# Side-chain preferences of a minibinder for a DUF3990 domain-containing protein

The target is a DUF3990 domain-containing protein from Pseudomonadota.

Target sequence: MNKNYEIDGTWYHGGALTSIEQIAASKIDTKLGGGELGQGFYVGNYGHEASAWARHVAEGKKPTVVELKMNNFRAASLKKHELSWLRAKEHAITIAKADTRRTHVFNVDVVAAPIVGKNFKDTPTQLKWEGTKSAAFLNSSDVNKKITKL

Starting binder sequence: MRRPRYSSRRTVLRGGRDFYRMLKRRGRRLSDRQFYDEFYELQDRYGVSGYDAGMIMDAFFTSRNYREAIRRLRRLIRQRR

Here is the predicted structure of the unmutated complex.
Amino acid sequence: MNKNYEIDGTWYHGGALTSIEQIAASKIDTKLGGGELGQGFYVGNYGHEASAWARHVAEGKKPTVVELKMNNFRAASLKKHELSWLRAKEHAITIAKADTRRTHVFNVDVVAAPIVGKNFKDTPTQLKWEGTKSAAFLNSSDVNKKITKL
Amino acid sequence: MRRPRYSSRRTVLRGGRDFYRMLKRRGRRLSDRQFYDEFYELQDRYGVSGYDAGMIMDAFFTSRNYREAIRRLRRLIRQRR
Repeated sequence: MNKNYEIDGTWYHGGALTSIEQIAASKIDTKLGGGELGQGFYVGNYGHEASAWARHVAEGKKPTVVELKMNNFRAASLKKHELSWLRAKEHAITIAKADTRRTHVFNVDVVAAPIVGKNFKDTPTQLKWEGTKSAAFLNSSDVNKKITKL
Repeated sequence: MRRPRYSSRRTVLRGGRDFYRMLKRRGRRLSDRQFYDEFYELQDRYGVSGYDAGMIMDAFFTSRNYREAIRRLRRLIRQRR
């Protein structure tokens, strides 16, 4: 099913406190991250998922979540690539097999997709932001950041 | 962003109980792949919404034992918007 992903709104990122503090200070670097869809900065639309992920990846450091409220995406003139569940799953499998979770790029500014899983029909949404134009938007005043205590 | 979809209290608590059983069997330390596999299994196997699947996992990872996790999960169910 094709879904028109609206970027403006509230998104979440979970991690260790030191990483989250840099994000909240608008020092996001889209080349440092990685995930099932390759190199980029990842956000999701469910705060509790980000909270659980923060606990998972913090490795003894303080797990923390940052809320990113995005505004005026349309005016930023960024390239959005939307993926169906099937296409996202195919990419995730290929990326995992090639071991390119930290290097693969789509050569767009943001990829909007379901979070990939086994057999999902109604999955949460993730955004993968890649490249320097996306970093500029994410670090601009159009993206408000708020640290959420766990 | 739109209001999240919520599963019934009964569905969420059933999912939580089964997630706990998985943690006892496997241990609480999951790989990144295992983390997402369990997140998706809650949704696929038990019909839990994505929001509530995250809530279940959040409750269990932030708690020391089953009793604390279920107490926290019950509180989070009441506090959903």

All structures and changes in binding described here are computed predictions for each variant, not measurements.

## Binder helices 2 and 3 and the loop before them

Round 1 mutates G to F at position 54, in binder helix 3. The starting design, which is the initial parent sequence, cannot be placed reliably on the target, so the glycine has no assignable contacts. Computed binding goes down. The variant's placement is also uncertain, and no contact explains the cost of adding the ring.

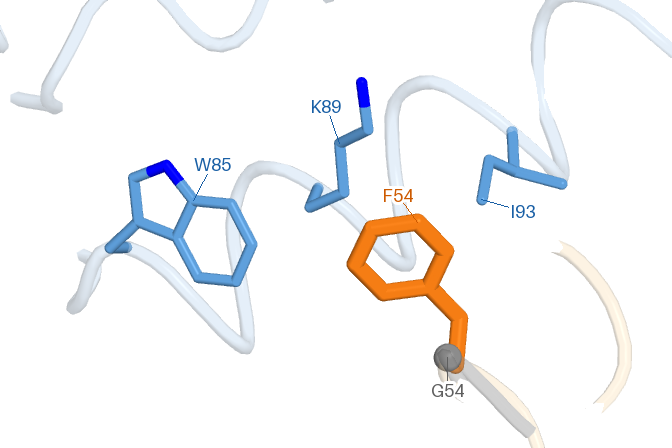
G to F at position 54, with the parent overlaid on the variant's pose near target W85, K89 and I93; old side chains are gray, new ones orange and target residues blue. Here and below, any dashes link polar atoms that lie close in one sampled model; the text counts only contacts that most of the models share.

Round 2 changes S to M at position 31, replacing a small polar loop residue, with no known partner, by a longer hydrophobic one. The variant scores below the parent sequence. It has no dependable binding mode from which to draw a reason.

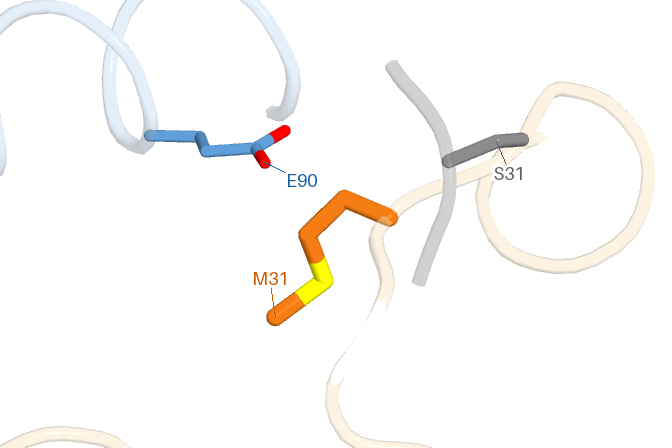
S to M at position 31 near target E90, with the parent overlaid on the variant's pose.

In round 3, D to N at position 44 removes a negative charge from helix 2 while keeping the side chain's size. The aspartate's contacts are undefined. Predicted affinity is lower, and the binder's location remains unsettled.

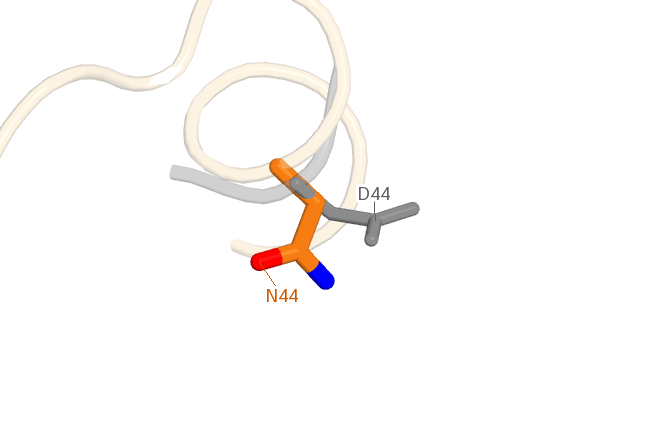
D to N at position 44, with the parent overlaid on the variant's pose and no target residue close enough to draw.

Round 4 mutates Y to N at position 40, trading a helix 2 ring of unknown contacts for a short amide. The modelled interaction gets weaker. Lost aromatic surface may matter, but the complex is too uncertain to show this.

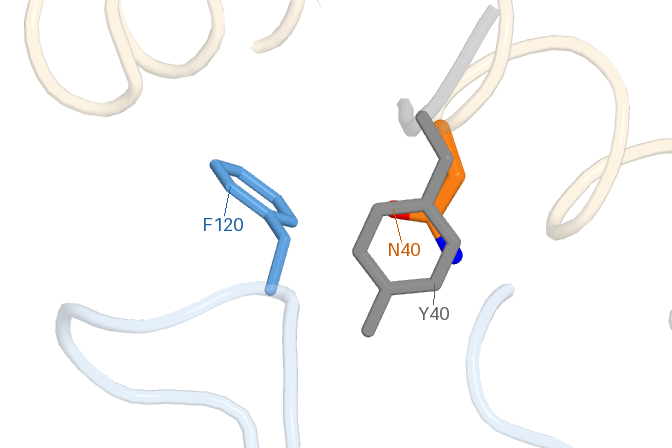
Y to N at position 40 near target F120, with the parent superposed on the variant's pose.

Round 5 returns to the helix 2 aspartate and reverses its charge, with D to R at position 44. This variant is predicted to bind worse, again without a reliable placement. Since both neutralizing and reversing the charge are unfavorable, an acid may be preferred here.

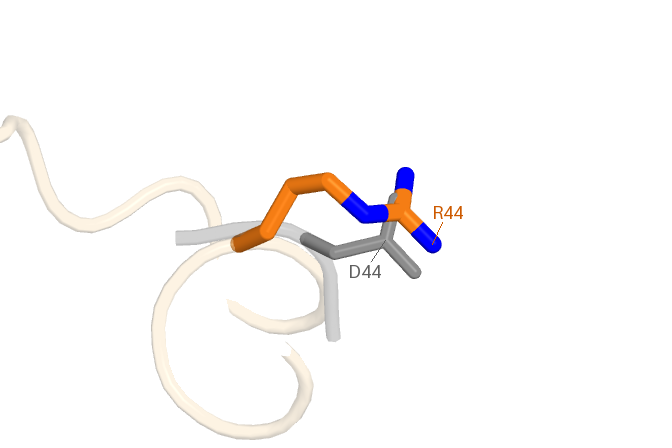
D to R at position 44, with the parent superposed on the variant's pose and no target residue nearby.

In round 6, F to I at position 35 replaces another helix 2 ring of undefined contacts with a smaller, branched side chain. Computed binding falls. No trustworthy interface emerges, though the result suggests that hydrophobicity alone is insufficient at this position.

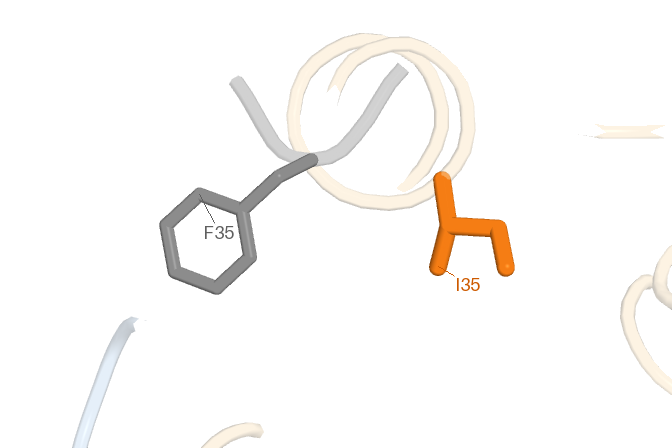
F to I at position 35, with the parent overlaid on the variant's pose and no target residue within range.

Round 7 changes D to I at position 58, making a helix 3 acid with no assigned partner hydrophobic. The variant scores below the parent sequence. Its position on the target is too doubtful to supply a cause.

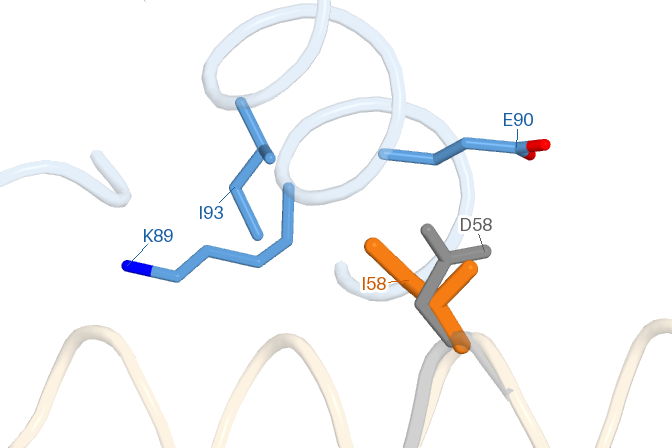
D to I at position 58 near target K89, E90 and I93, with the parent overlaid on the variant's pose.

Round 8 mutates Y to F at position 36, removing only the hydroxyl from a helix 2 tyrosine whose partners are unresolved. Predicted affinity is lower. The hydroxyl may be useful, but the uncertain complex cannot show how.

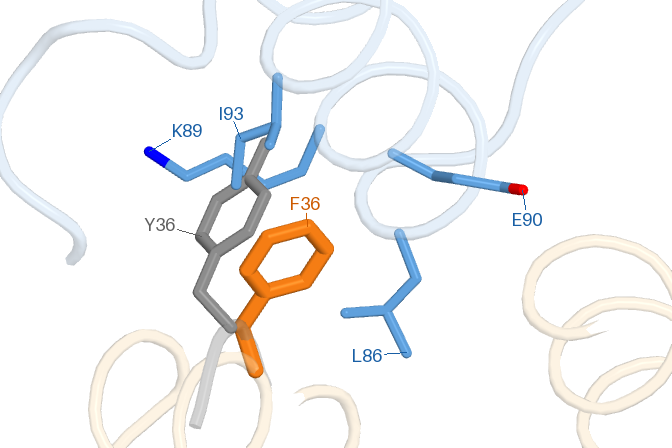
Y to F at position 36 near target L86, K89, E90 and I93, with the parent superposed on the variant's pose.

## Along binder helix 3

In round 9, G to N at position 50 adds a polar side chain where the glycine has no established contact. The modelled interaction gets weaker. The binder still lacks a credible site, leaving the decline unexplained.

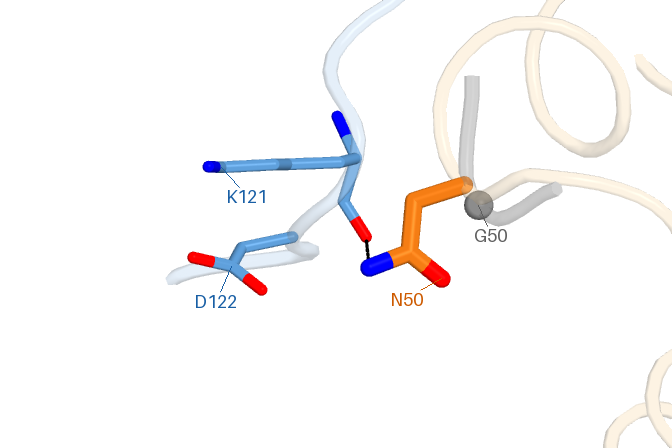
G to N at position 50 near target K121 and D122, with the parent overlaid on the variant's pose.

Round 10 changes M to T at position 57, where the methionine's contacts are likewise unknown. The variant is predicted to bind worse and has no secure placement. Threonine branches close to the backbone and generally suits helices less well than methionine, which may contribute.

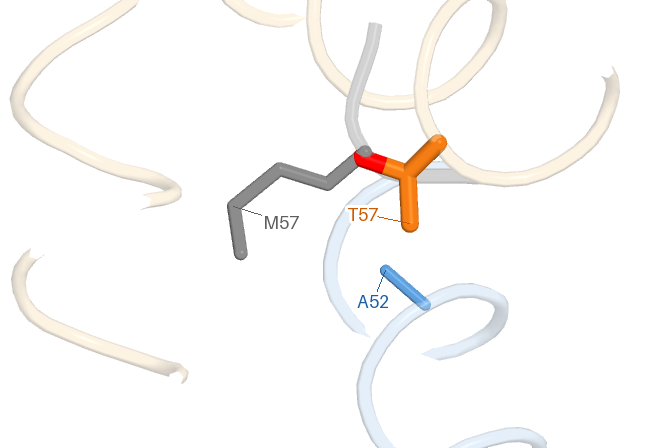
M to T at position 57, shown with target A52.

Round 11 mutates T to A at position 62, trimming a threonine with no assigned partner to a methyl group. Computed binding goes up sharply, and the variant becomes the parent sequence. The binder now has a well-defined position, with A62 resting against R55 in a target helix. Alanine plausibly helps by stabilizing helix 3, by letting it approach the long arginine side chain more closely, or both.

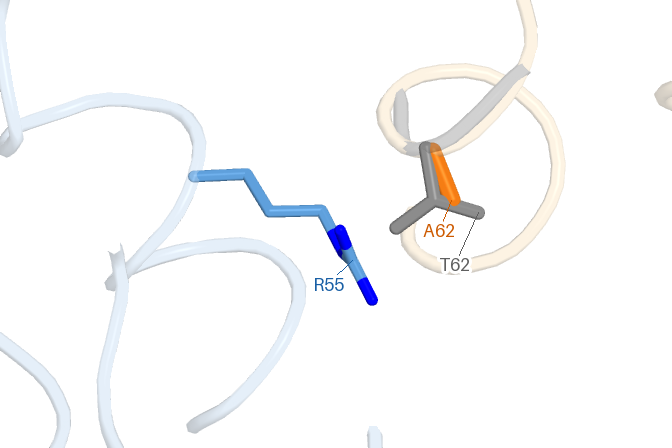
T to A at position 62, shown with target R55.

## The target surface around V116 and H48

Round 12 changes Y to F at position 40. In the parent sequence, this tyrosine lies against target loop residues I115, V116 and G117 and hydrogen bonds to the V116 backbone. Predicted affinity is far lower, and the binder loses its defined placement. Phenylalanine keeps the ring but cannot form the hydrogen bond, so the hydroxyl probably helps to anchor this particular parent.

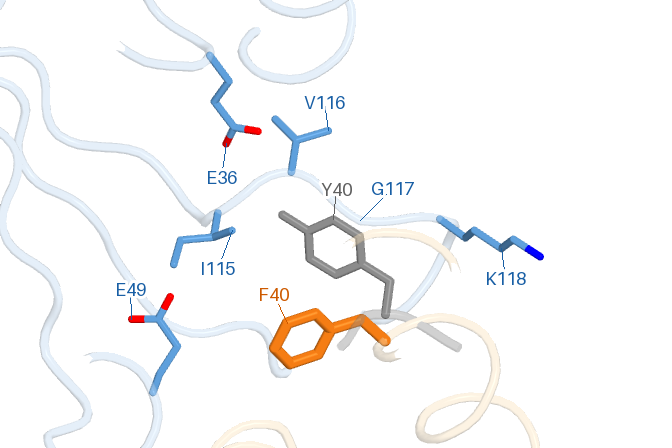
Y to F at position 40, with the variant overlaid on the parent's pose among target E36, E49, I115, V116, G117 and K118.

In round 13, Y to R at position 51 replaces a helix 3 ring that sits against target Y46 and H48. The variant scores far below the parent sequence and can no longer be positioned reliably. A flexible, charged arginine is presumably a poor substitute for a flat ring beside two aromatic side chains.

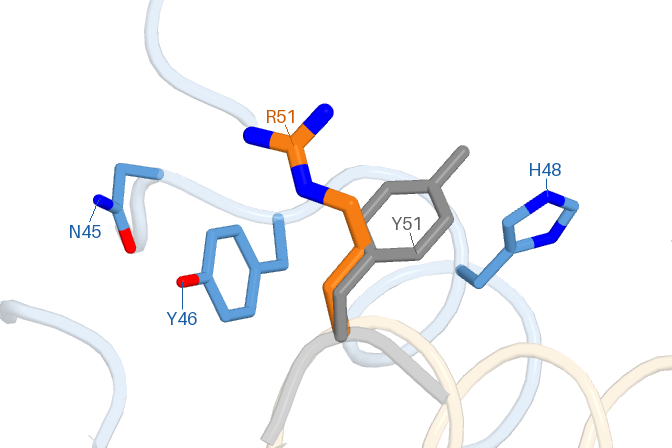
Y to R at position 51, with the variant overlaid on the parent's pose near target N45, Y46 and H48.

Round 14 repeats G to F at position 54, now with A62 present in the binder. The glycine only grazes target H48, E49 and A52. The modelled interaction gets much stronger, and the mutation joins A62 in the parent sequence.

The new ring contacts H48 and E49 in the target helix and P124 in a target loop, apparently filling space that glycine leaves empty. Elsewhere, binder Y36 gains a hydrogen bond to target E49, and the binder G50 backbone gains one to target D122. Binder P4 loses contact with target Y46, while binder Y40 gives up both its contact with target I115 and its bond to the V116 backbone, so that bond is not needed in every background. The same mutation is unfavorable in round 1, which suggests that the ring helps only once A62 has settled the binder at this site.

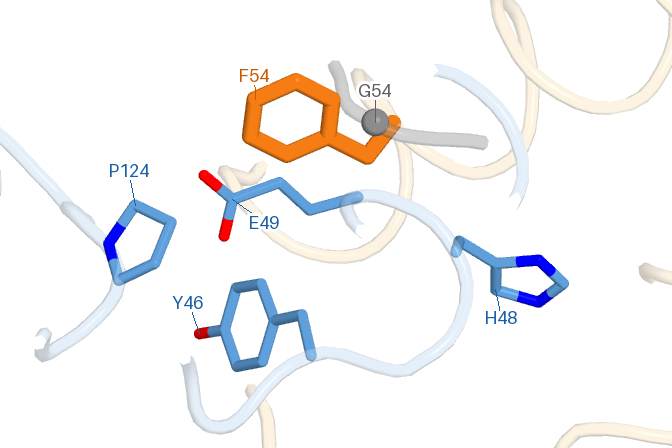
G to F at position 54, shown with target Y46, H48, E49 and P124.

Round 15 mutates F to L at position 54, exchanging the ring that touches target H48, E49 and P124 for a smaller aliphatic group. Computed binding drops steeply, and no dependable binding mode remains. Leucine probably lacks the reach and flat face needed to span the target's helix and loop.

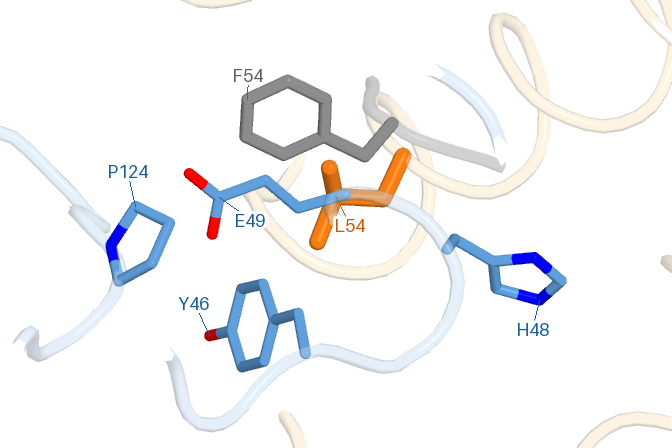
F to L at position 54, with the variant superposed on the parent's pose near target Y46, H48, E49 and P124.

## The target helix and its neighboring loops

In round 16, R to Y at position 29 alters a binder loop residue that makes only glancing contact with target E59. The variant is predicted to bind much worse, and its placement becomes uncertain. So light a contact does not explain so large a loss, although longer-range attraction to the glutamate or an effect on loop shape could be involved.

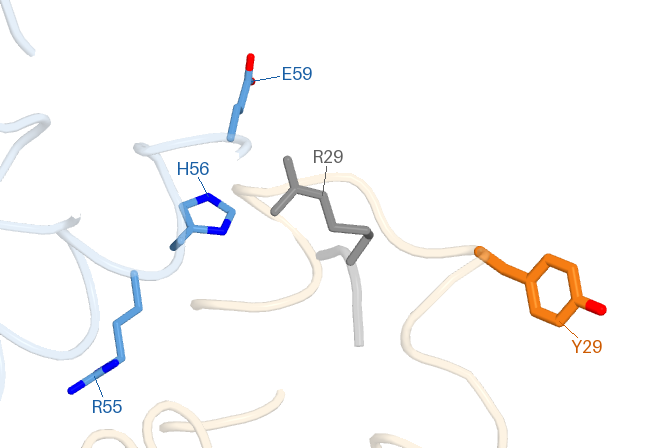
R to Y at position 29, with the variant overlaid on the parent's pose near target R55, H56 and E59.

Round 17 changes M to R at position 55 in binder helix 3, where the methionine leans on target H48. Predicted affinity is much lower. The arginine still touches H48, and new hydrogen bonds join the binder G50 backbone to the target D122 backbone, the binder Y51 backbone to target H48, and binder D58 to target S51. However, the hydrogen bonds from binder Y36 to target E49 and from binder D58 to target H48 disappear, as does the salt bridge from binder D44 to target K121. Accommodating the charge seems to shift the interface, trading existing interactions for less valuable ones.

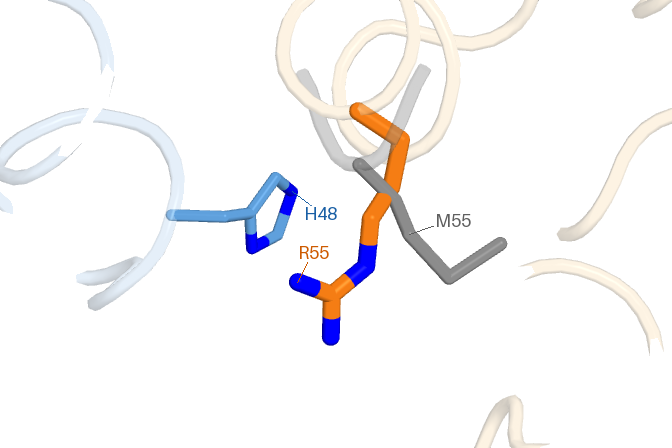
M to R at binder position 55, shown with target H48.

Round 18 applies G to N at position 50 to the current parent sequence, in which the glycine backbone hydrogen bonds to target D122. Computed binding goes down. The asparagine bonds to target Y46 and the D122 backbone and touches P124, so its contacts do not account for the decline. Because this mutation is also unfavorable in round 9, the position may prefer glycine's small size or backbone freedom.

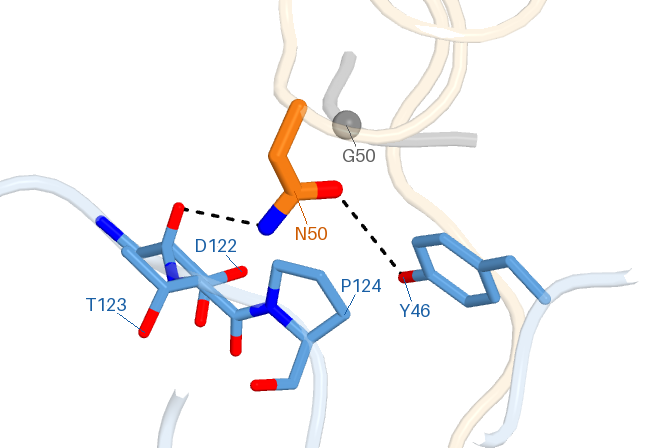
G to N at position 50, shown with target Y46, D122, T123 and P124.

Round 19 mutates D to L at position 32 in helix 2. The aspartate lies against target W53 and hydrogen bonds to target H56. The modelled interaction gets far weaker. Leucine keeps the W53 contact but cannot bond to the histidine. Binder F61 gains a contact with target H56, while binder D44 loses its salt bridge to target K121. The polar link at position 32 may hold helix 2 in register, a role that extra hydrophobic surface would not fill.

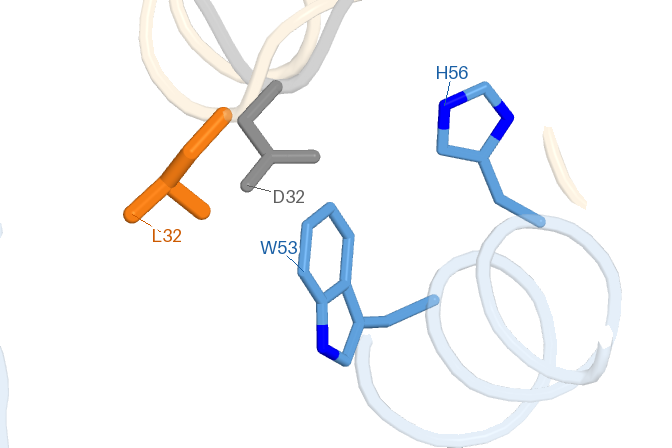
D to L at position 32, shown with target W53 and H56.

## The interface as a whole

The best design is the variant from round 14, which carries T to A at position 62 and G to F at position 54. It is predicted to bind far better than the starting design, through a well-defined interface.

Final binder sequence: MRRPRYSSRRTVLRGGRDFYRMLKRRGRRLSDRQFYDEFYELQDRYGVSGYDAFMIMDAFFASRNYREAIRRLRRLIRQRR

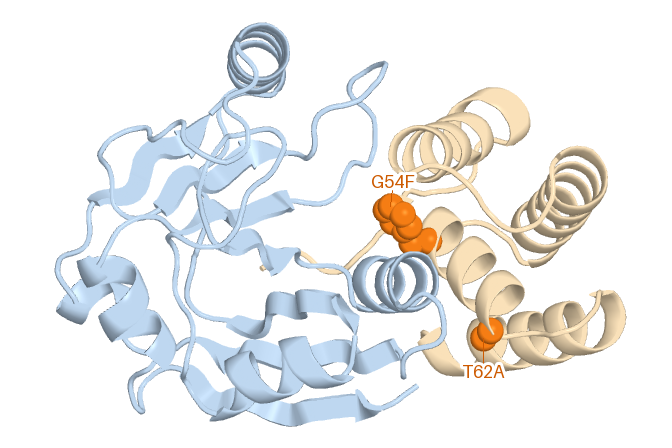
The final complex, with the target in pale blue, the binder in pale orange and the mutated side chains F54 and A62 as orange spheres.

The predictions favor a binder whose helices 2 and 3 cover the target's helical surface from H48 to H56 and its loop residues from I115 to P124. On helix 3, they favor a small alanine at position 62 against target R55 and, with that in place, an aromatic ring at position 54 spanning target H48, E49 and P124. Tyrosine at binder position 51, methionine at 55 and aspartate at 58 surround target H48, and the aspartate also forms a salt bridge with target R55. Glycine is preferred to asparagine at position 50, beside target D122.

On helix 2, the predictions favor aromatic residues flanked by acids. Binder F35 meets target A52, W53 and H56, binder Y36 touches target W53 and I115 and hydrogen bonds to E49, and binder Y40 rests on target G117. On either side, binder D32 bonds to target H56, and binder D44 engages target N119 and K121. The evidence for positions 35, 36, 44 and 58 is less direct, since they are mutated only before the binder has a defined placement. Salt bridges from binder R5 to target D122 and from binder E41 to target K118 are also present but untested.

The predictions argue against threonine at binder position 62, leucine in place of the ring at 54, arginine at 51 or 55, and tyrosine in place of the loop arginine at 29. They also disfavor removing the tyrosine hydroxyls at 36 and 40 or the acids at 32, 44 and 58. Added hydrophobic bulk is favored where it appears to fill a gap, but not where it replaces a polar group that already has a partner on the target.